Substitutions in a minibinder against UPF0235 protein C4K48_09130

The surface covered by the binder lies on UPF0235 protein C4K48_09130, from a Thorarchaeota archaeon. It takes in helical stretches near both ends of the target chain, a short strand and neighbouring loops, and it mixes nonpolar side chains with polar and acidic ones.

Target sequence: MEAVDILIDMSEKSIWENERGTFIKVIVRPNSRSKEFVSEMTPEAVHLNLTGPAREGKANTELVKRMAKTLGVTTGTITMVAGHRSREKTLLVTDITREVVIQKLSEAI

The starting binder had 81 residues and two helices: MLDPEEAEYIRALAFLIRLMANLVRRYRARQRRAAARGGRGSRAERRRLRRRFIRQFNFWLEAALRVLELLREYLERKRQQ

This is the structural model for those sequences.
């Protein structure tokens, strides 16, 4: 068993990787007065604060933009693959490894 | 000389330790900034930061302890060969 498999186990439900790229399960809190984007990492999800309203489109646009900045990637590499109308969302990020995603998100807390 | 599996466990531990050290540094900086603002809002923010830090630190600490346990088990099996 490789050490990277252990990191995968600890974040299995929240951050995983396959041949398409790295998937991130997030739970968003809209209308947040907090300026901190990443509030917490748990085994089940990455918790995020968004400043905009819960209205469709505006929150999703803010999420993708801020996630791209946090991960150091362009917004074009991020696709929302689930949860467009839900606080619980799944993002796919191409051209980035799971280990780097975990590192970047933990550094943002 | 480490075999490849030992090297992988060591790299994972080193990564987790560096990550936890960064959490501590950021926590201390955030606490200092919140304290400098003063007032009732400062105390509430500092409590929130502390609770969040403890949860995050324990999450990564548990990961590091699991890596360490697996390395110990691997070394025990290797010694029995």
């Amino acid at each position: 068993m490789e050490a990277v498999d252990i990191l995968i186990d600890m974040s299995e439900k929240s951050i995983w990787e396959n041949e398409r790229g790295t998937f991130i399960k997030v739970i968003v809190r809209p209308n947040s007065r907090s300026k901190e984007f990443v509030s917490e990492m748990t085994p089940e999800a990455v918790h995020l604060n968004l400043t905009g309203p819960a209205r469709e489109g505006k929150a999703n646009t803010e999420l993708v933009k801020r996630m791209a900045k946090t991960l150091g990637v362009t917004t074009g590499t991020i696709t929302m693959v689930a949860g467009h109308r839900s606080r619980e969302k799944t993002l796919l990020v191409t051209d980035i490894t799971r280990e780097v995603v975990i590192q970047k998100l933990s550094e943002a807390i | 000389m480490l075999d490849p599996e030992e090297a992988e466990y060591i790299r994972a531990l080193a990564f987790l330790i560096r990550l936890m050290a960064n959490l501590v540094r950021r926590y201390r900086a955030r606490q200092r900034r919140a304290a400098a603002r003063g007032g009732r809002g400062s105390r509430a923010e500092r409590r929130r930061l502390r609770r969040r830090f403890i949860r995050q630190f324990n999450f990564w600490l548990e990961a590091a302890l699991r890596v360490l346990e697996l390395l110990r088990e691997y070394l025990e099996r290797k010694r029995q060969q």

All structures and effects on binding described here came from computational prediction, and none was measured in a laboratory. Each design was made from the current lead, the best design up to that point, and compared with it. The first lead was the starting binder, which could not be placed on the target with confidence. Substitutions always refer to the binder.

1. E5->A and L19->F, both in the first helix, were together predicted to be damaging. One removed a negative charge and the other enlarged a nonpolar side chain. Neither this design nor the starting binder had a reliable placement, so no contact could account for the result.

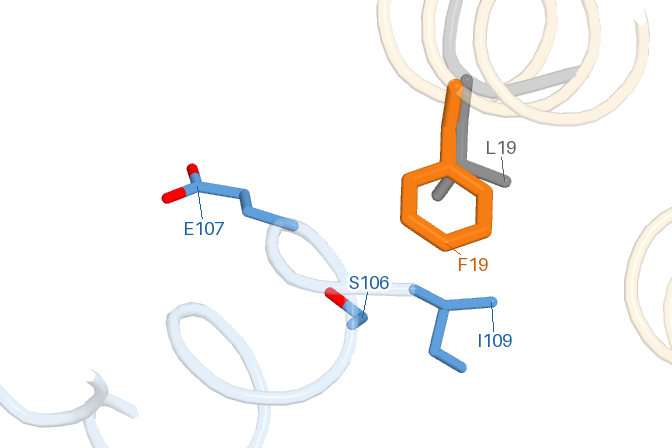
L19->F near target S106, E107 and I109, with the old binder laid onto the new pose, the old side chain gray, the new one orange and target residues blue. These views use one predicted model apiece and draw its polar contacts as dashes; the description keeps to bonds found in a majority of the models.

2. Combining R30->Y in the first helix with Q56->R in the second gave a design that ranked lower. An aromatic ring replaced a positive charge at one site, and a neutral amide gave way to a positive charge at the other. The binding geometry remained uncertain, and both were discarded.

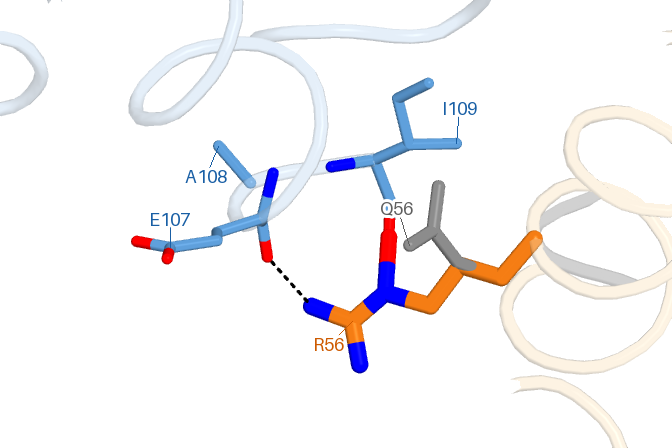
Q56->R near target E107, A108 and I109, with the old binder laid onto the new pose.

3. F59->Y and L70->R, in the second helix, were predicted to be tolerated, leaving the rank about the same. They added a hydroxyl to an aromatic ring and exchanged a nonpolar side chain for a charged one. No dependable interface emerged, and the starting binder remained the current lead.

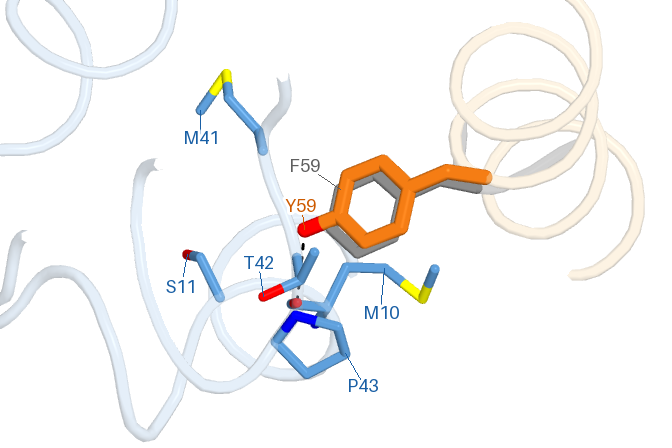
F59->Y with target M10, S11, M41, T42 and P43.

4. With L19->F and L70->M, the design ranked lower. Both sites stayed nonpolar, and the placement stayed unresolved. L19->F had now appeared in two lower-ranking designs, but each time with a partner that could have been responsible.

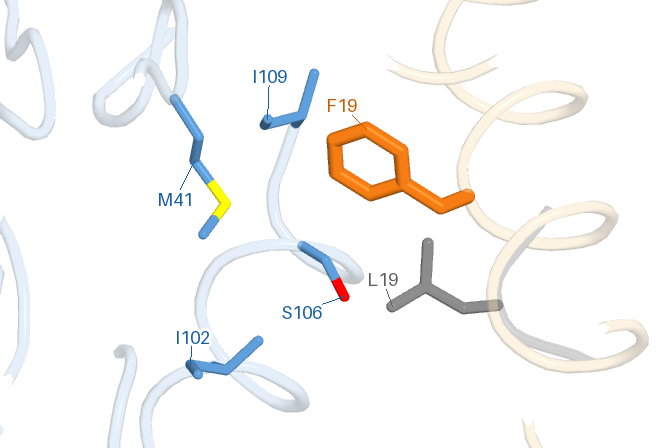
L19->F with target M41, I102, S106 and I109.

5. R52->Q and R55->E were predicted to be damaging as a pair. They removed two positive charges from the second helix and added a negative one. That might suit a partly acidic surface poorly, although the poses were too uncertain to support the idea.

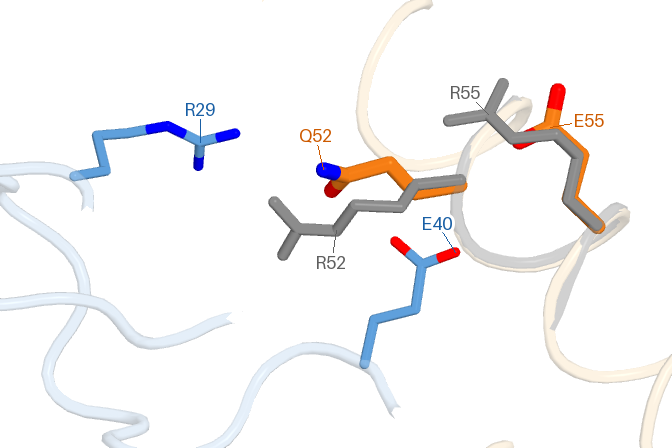
R52->Q and R55->E near target R29 and E40, with the old binder laid onto the new pose.

6. M20->I alone made little difference to the rank and was predicted to be tolerated. It put a branched nonpolar side chain in place of a flexible one in the first helix. The binder still lacked a convincing position on the target, and the substitution was not kept.

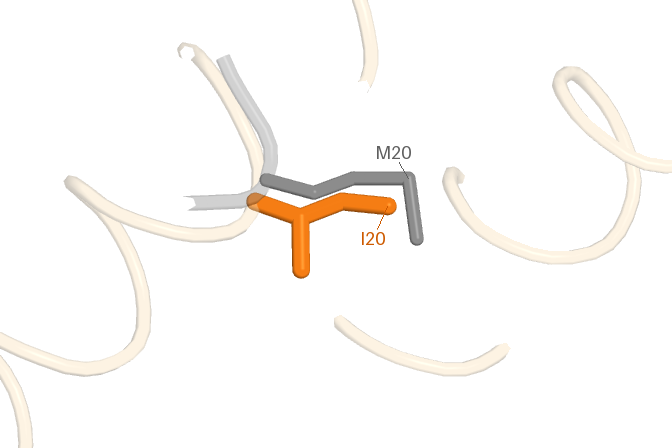
M20->I, with no target residue close enough to be drawn.

7. R48->Y and F59->Y, both in the second helix, were predicted to be advantageous, and this design became the current lead. A defined interface now appeared. Binder Y59 lay against target M41, T42 and P43 and hydrogen-bonded to the backbone of target M10, whereas binder Y48 only grazed target S39. Tyrosine suits such a spot because its ring covers surface while its hydroxyl can bond to exposed backbone. Yet F59->Y had brought no gain alongside L70->R in design 3, so the credit belonged to the pair.

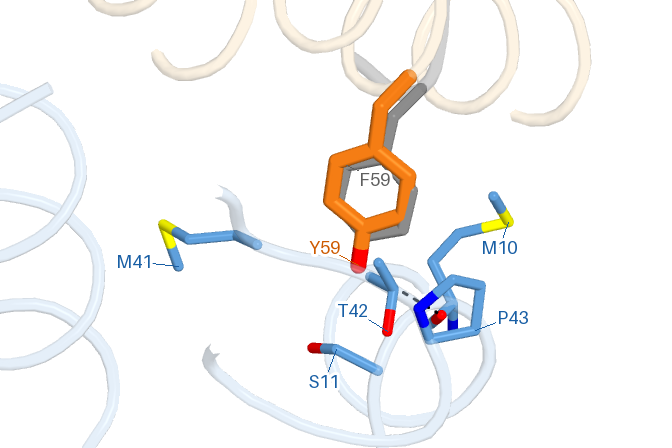
F59->Y beside target M10, S11, M41, T42 and P43.

8. A63->N, in the second helix, ranked higher and was carried forward. Asparagine rested against target M10, as alanine had, so the local contact did not explain the gain. Elsewhere, binder E8 reached target E2 and binder R66 formed a salt bridge with target D9. Binder R30 and R52 lost their salt bridges to target E36, and binder L70 left target I6. The slightly larger, polar side chain may have shifted how the whole binder sat.

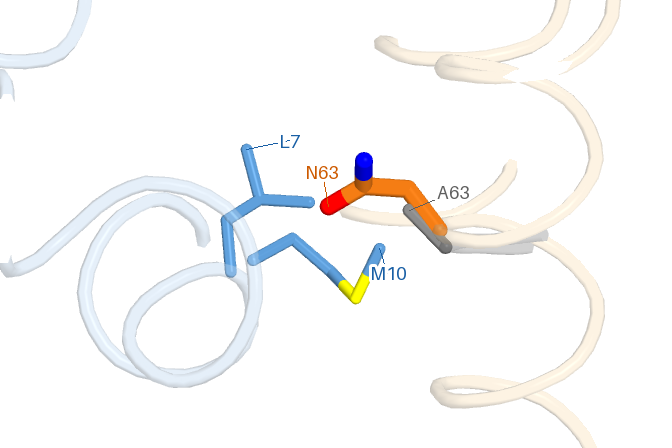
A63->N with target L7 and M10.

9. R11->A, in the first helix, was predicted to be damaging. The arginine had touched target A3 and formed a salt bridge with target E99, while alanine made no lasting contact. Binder E8 also lost target M1 and E2, and binder L16 lost target L7, although binder R52 regained its salt bridge with target E36. A long, positive side chain plausibly helped hold this end of the helix, and R11 was retained.

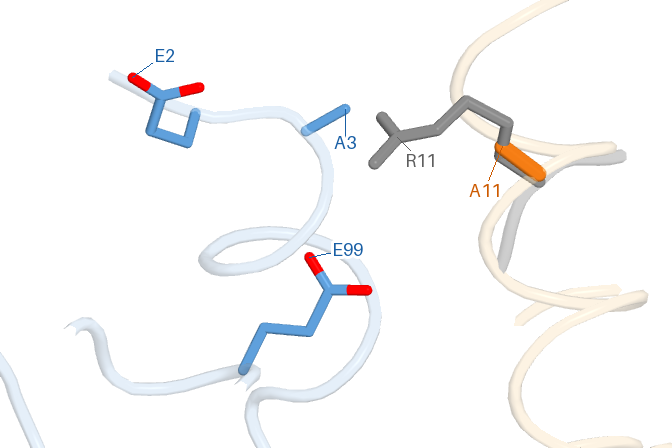
R11->A with target E2, A3 and E99.

10. The design carrying L16->D, E62->I and N63->L ranked lower. Binder L16 had lain against target L7, a contact that aspartate did not keep. Position 62 lost its faint touch on target M10, and L63 only skimmed target L7 and S11 instead of resting on M10. New contacts from binder L19 to target I102 and from binder L70 to target L7 came with losses near the start of the target chain. Placing a charge beside a leucine was a plausible cost, but it was not tested alone.

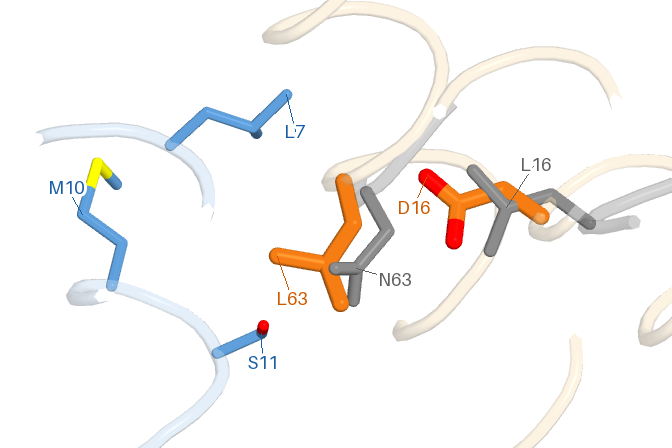
N63->L and L16->D with target L7, M10 and S11.

11. E8->K with N63->R was predicted to be severely damaging. In the current lead, binder E8 contacted target M1 and E2 and hydrogen-bonded to the backbone of target A3, while binder N63 met target M10. With long, positive side chains at both sites, the binder could no longer be placed reliably. Either substitution could have caused this.

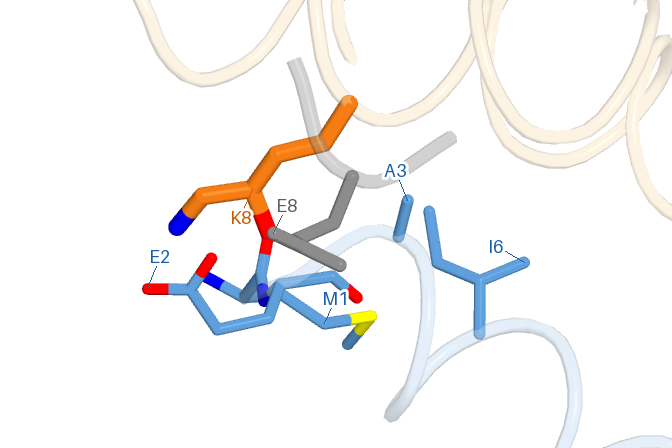
E8->K with target M1, E2, A3 and I6.

12. After E8->F and R52->M, the design ranked far lower. Besides changing E8, it removed an arginine that lay against target E36 and I109 and hydrogen-bonded to the backbone of target V38 and S39. Neither new side chain could replace such polar bonding, which may be why the pose became uncertain. The separate effects were unknown.

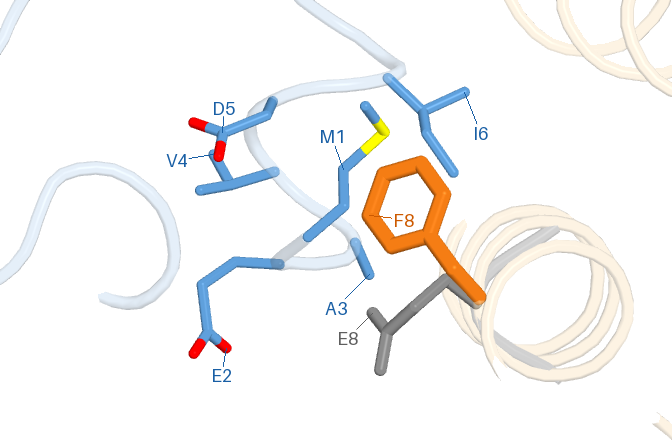
E8->F near target M1, E2, A3, V4, D5 and I6, with the variant laid onto the earlier design's pose.

13. R18->D, R25->G and E62->N were together predicted to be advantageous, and all three entered the current lead. Binder R18 had only brushed target Q103, binder E62 had only brushed target M10, and binder R25 had no consistent partner. None of the replacements held a contact, and binder E8 and L16 lost target M1 and L7, respectively. The contacts therefore did not explain the improvement.

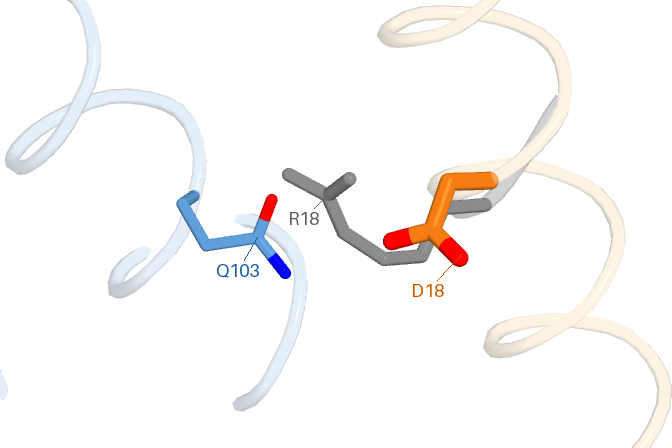
R18->D with target Q103.

14. F15->L, alone in the first helix, ranked far lower. The phenylalanine had spanned target L7, E99, I102 and Q103, reaching both the early and late helical stretches, but leucine kept only L7. Binder W60 also lost target M41 and I102, and binder L19 moved from target Q103 to S106. New contacts by binder R30 and R52 did not compensate. Nonpolar character was apparently insufficient here, and the broad ring seemed to help seat both binder helices.

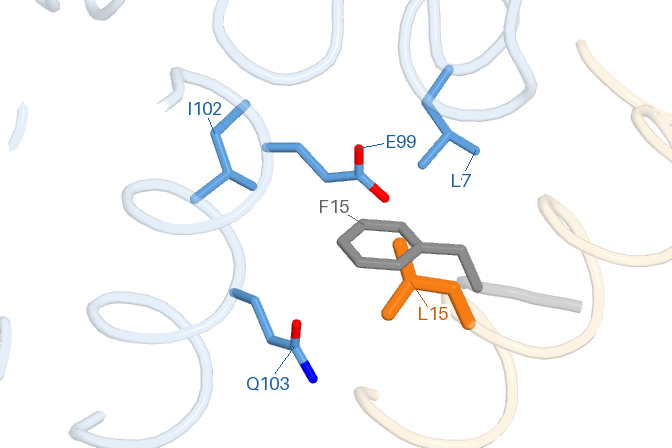
F15->L with target L7, E99, I102 and Q103.

15. The pair R11->K and Y59->A was predicted to be strongly damaging, and no trustworthy pose remained. Binder R11 had no persistent contact in the current lead, and lysine preserved its charge. Alanine, however, removed the ring that covered target M41, T42 and P43, along with the hydroxyl available to the backbone of target M10. Losing Y59 was the likelier cause, though this design did not isolate it.

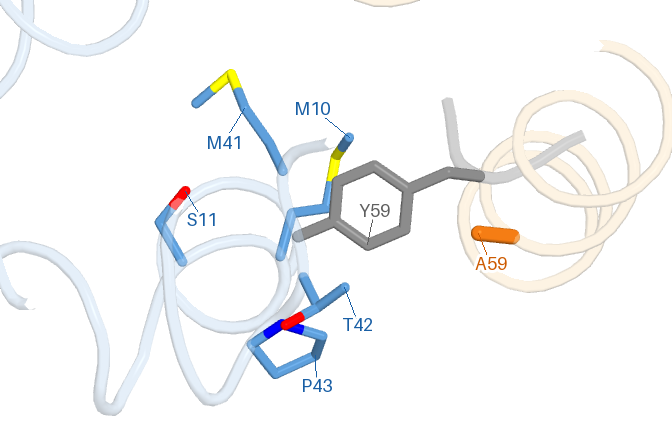
Y59->A with target M10, S11, M41, T42 and P43.

16. R52->K, N63->G and V67->W, all in the second helix, produced a design that ranked lower. Lysine stayed against target I109 and formed a salt bridge with target E36, but lost the arginine's hydrogen bonds to the backbone of target V38, S39 and A108. Arginine's branched tip can bond in more directions than lysine's single amine. G63 hardly reached target M10, while W67 covered target I6 and L7, where valine had just grazed I6. The added nonpolar contact did not rescue the combination, and the lead was unchanged.

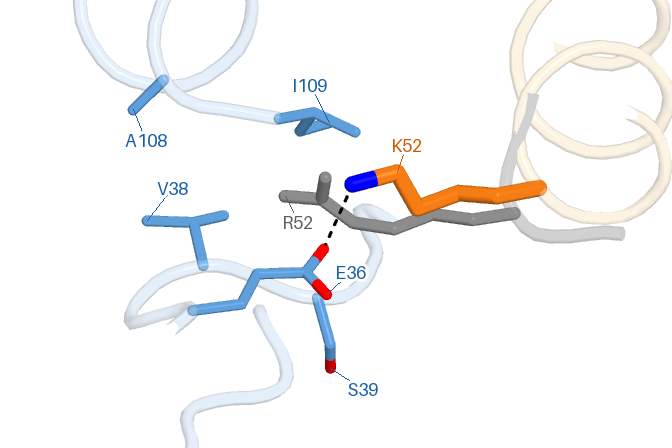
R52->K with target E36, V38, S39, A108 and I109.

17. Together, E8->K, R11->Y and F15->L ranked far lower. Binder K8 touched target A3 as glutamate had, and position 11 had no regular partner before or after. Binder L15 made only marginal contact with target L7, E99 and Q103 and lost I102. Binder Y48 gained target E36 and binder N63 bonded to the backbone of target M10, without restoring the rank. F15->L had been very costly alone and may have accounted for much of this result.

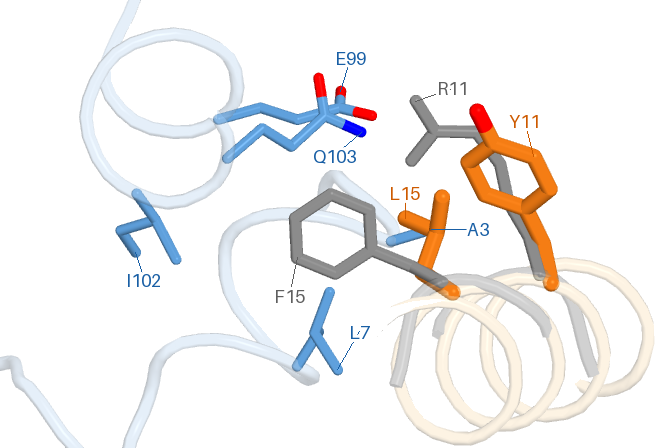
F15->L and R11->Y with target A3, L7, E99, I102 and Q103.

18. M20->I and N22->G, in the first helix, were predicted to be advantageous and were both kept. Neither position engaged the target consistently before or after, and binder E8 lost its contact with target A3, so the contacts offered no explanation. M20->I had been neutral in the starting binder, but that different background did not justify crediting N22->G alone.

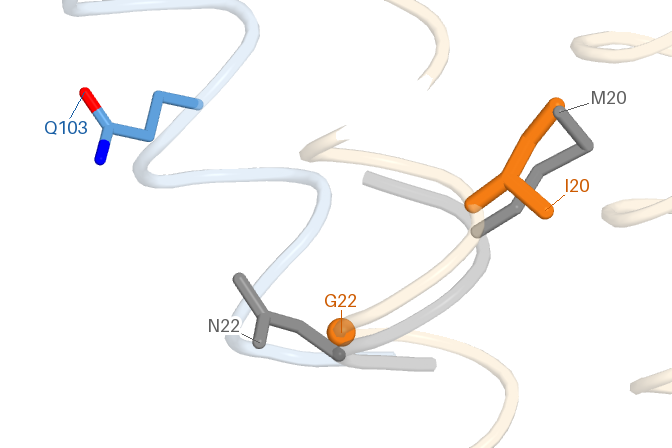
N22->G and M20->I with target Q103.

Design 18 was the best overall. It ranked far higher than the starting binder and had a confidently predicted interface, carrying R18->D, M20->I, N22->G, R25->G, R48->Y, F59->Y, E62->N and A63->N.

Final sequence: MLDPEEAEYIRALAFLIDLIAGLVGRYRARQRRAAARGGRGSRAERRYLRRRFIRQFNYWLNNALRVLELLREYLERKRQQ

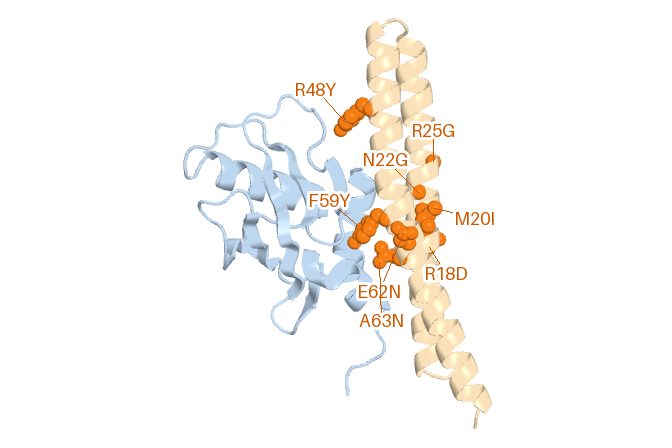
The final complex, with the target pale blue, the binder pale orange and side chains that differ from the start as orange spheres.

The predictions favored a binder with aromatic side chains at the center of its interface. The clearest case was F15, spanning target L7, E99, I102 and Q103. Binder Y59 covered target M41, T42 and P43, and binder W60 met target M41, I102 and S106, although W60 was never substituted. Binder Y9, A12, L16 and V67 supplied nonpolar cover around target I6 and L7. Beside target M10, asparagine at binder position 63 was preferred to alanine, while leucine, arginine and glycine appeared there only in lower-ranking combinations.

Around that center, the predictions favored long polar side chains, especially arginine. Binder R52 bonded to the backbone of target V38, S39 and A108, binder R26 and R30 to backbone at the target's C-terminal end, and binder Q56 to that of target M41. Binder R11 and R55 formed salt bridges with target E99 and E40, respectively. The firmest things to avoid were shrinking F15 to leucine and R11 to alanine. Combined substitutions also argued, less directly, against removing Y59, replacing R52 or putting a charge at position 16. Binder E8 ended close to the like charge of target D5, but no design that replaced it with lysine or phenylalanine was predicted to bind better.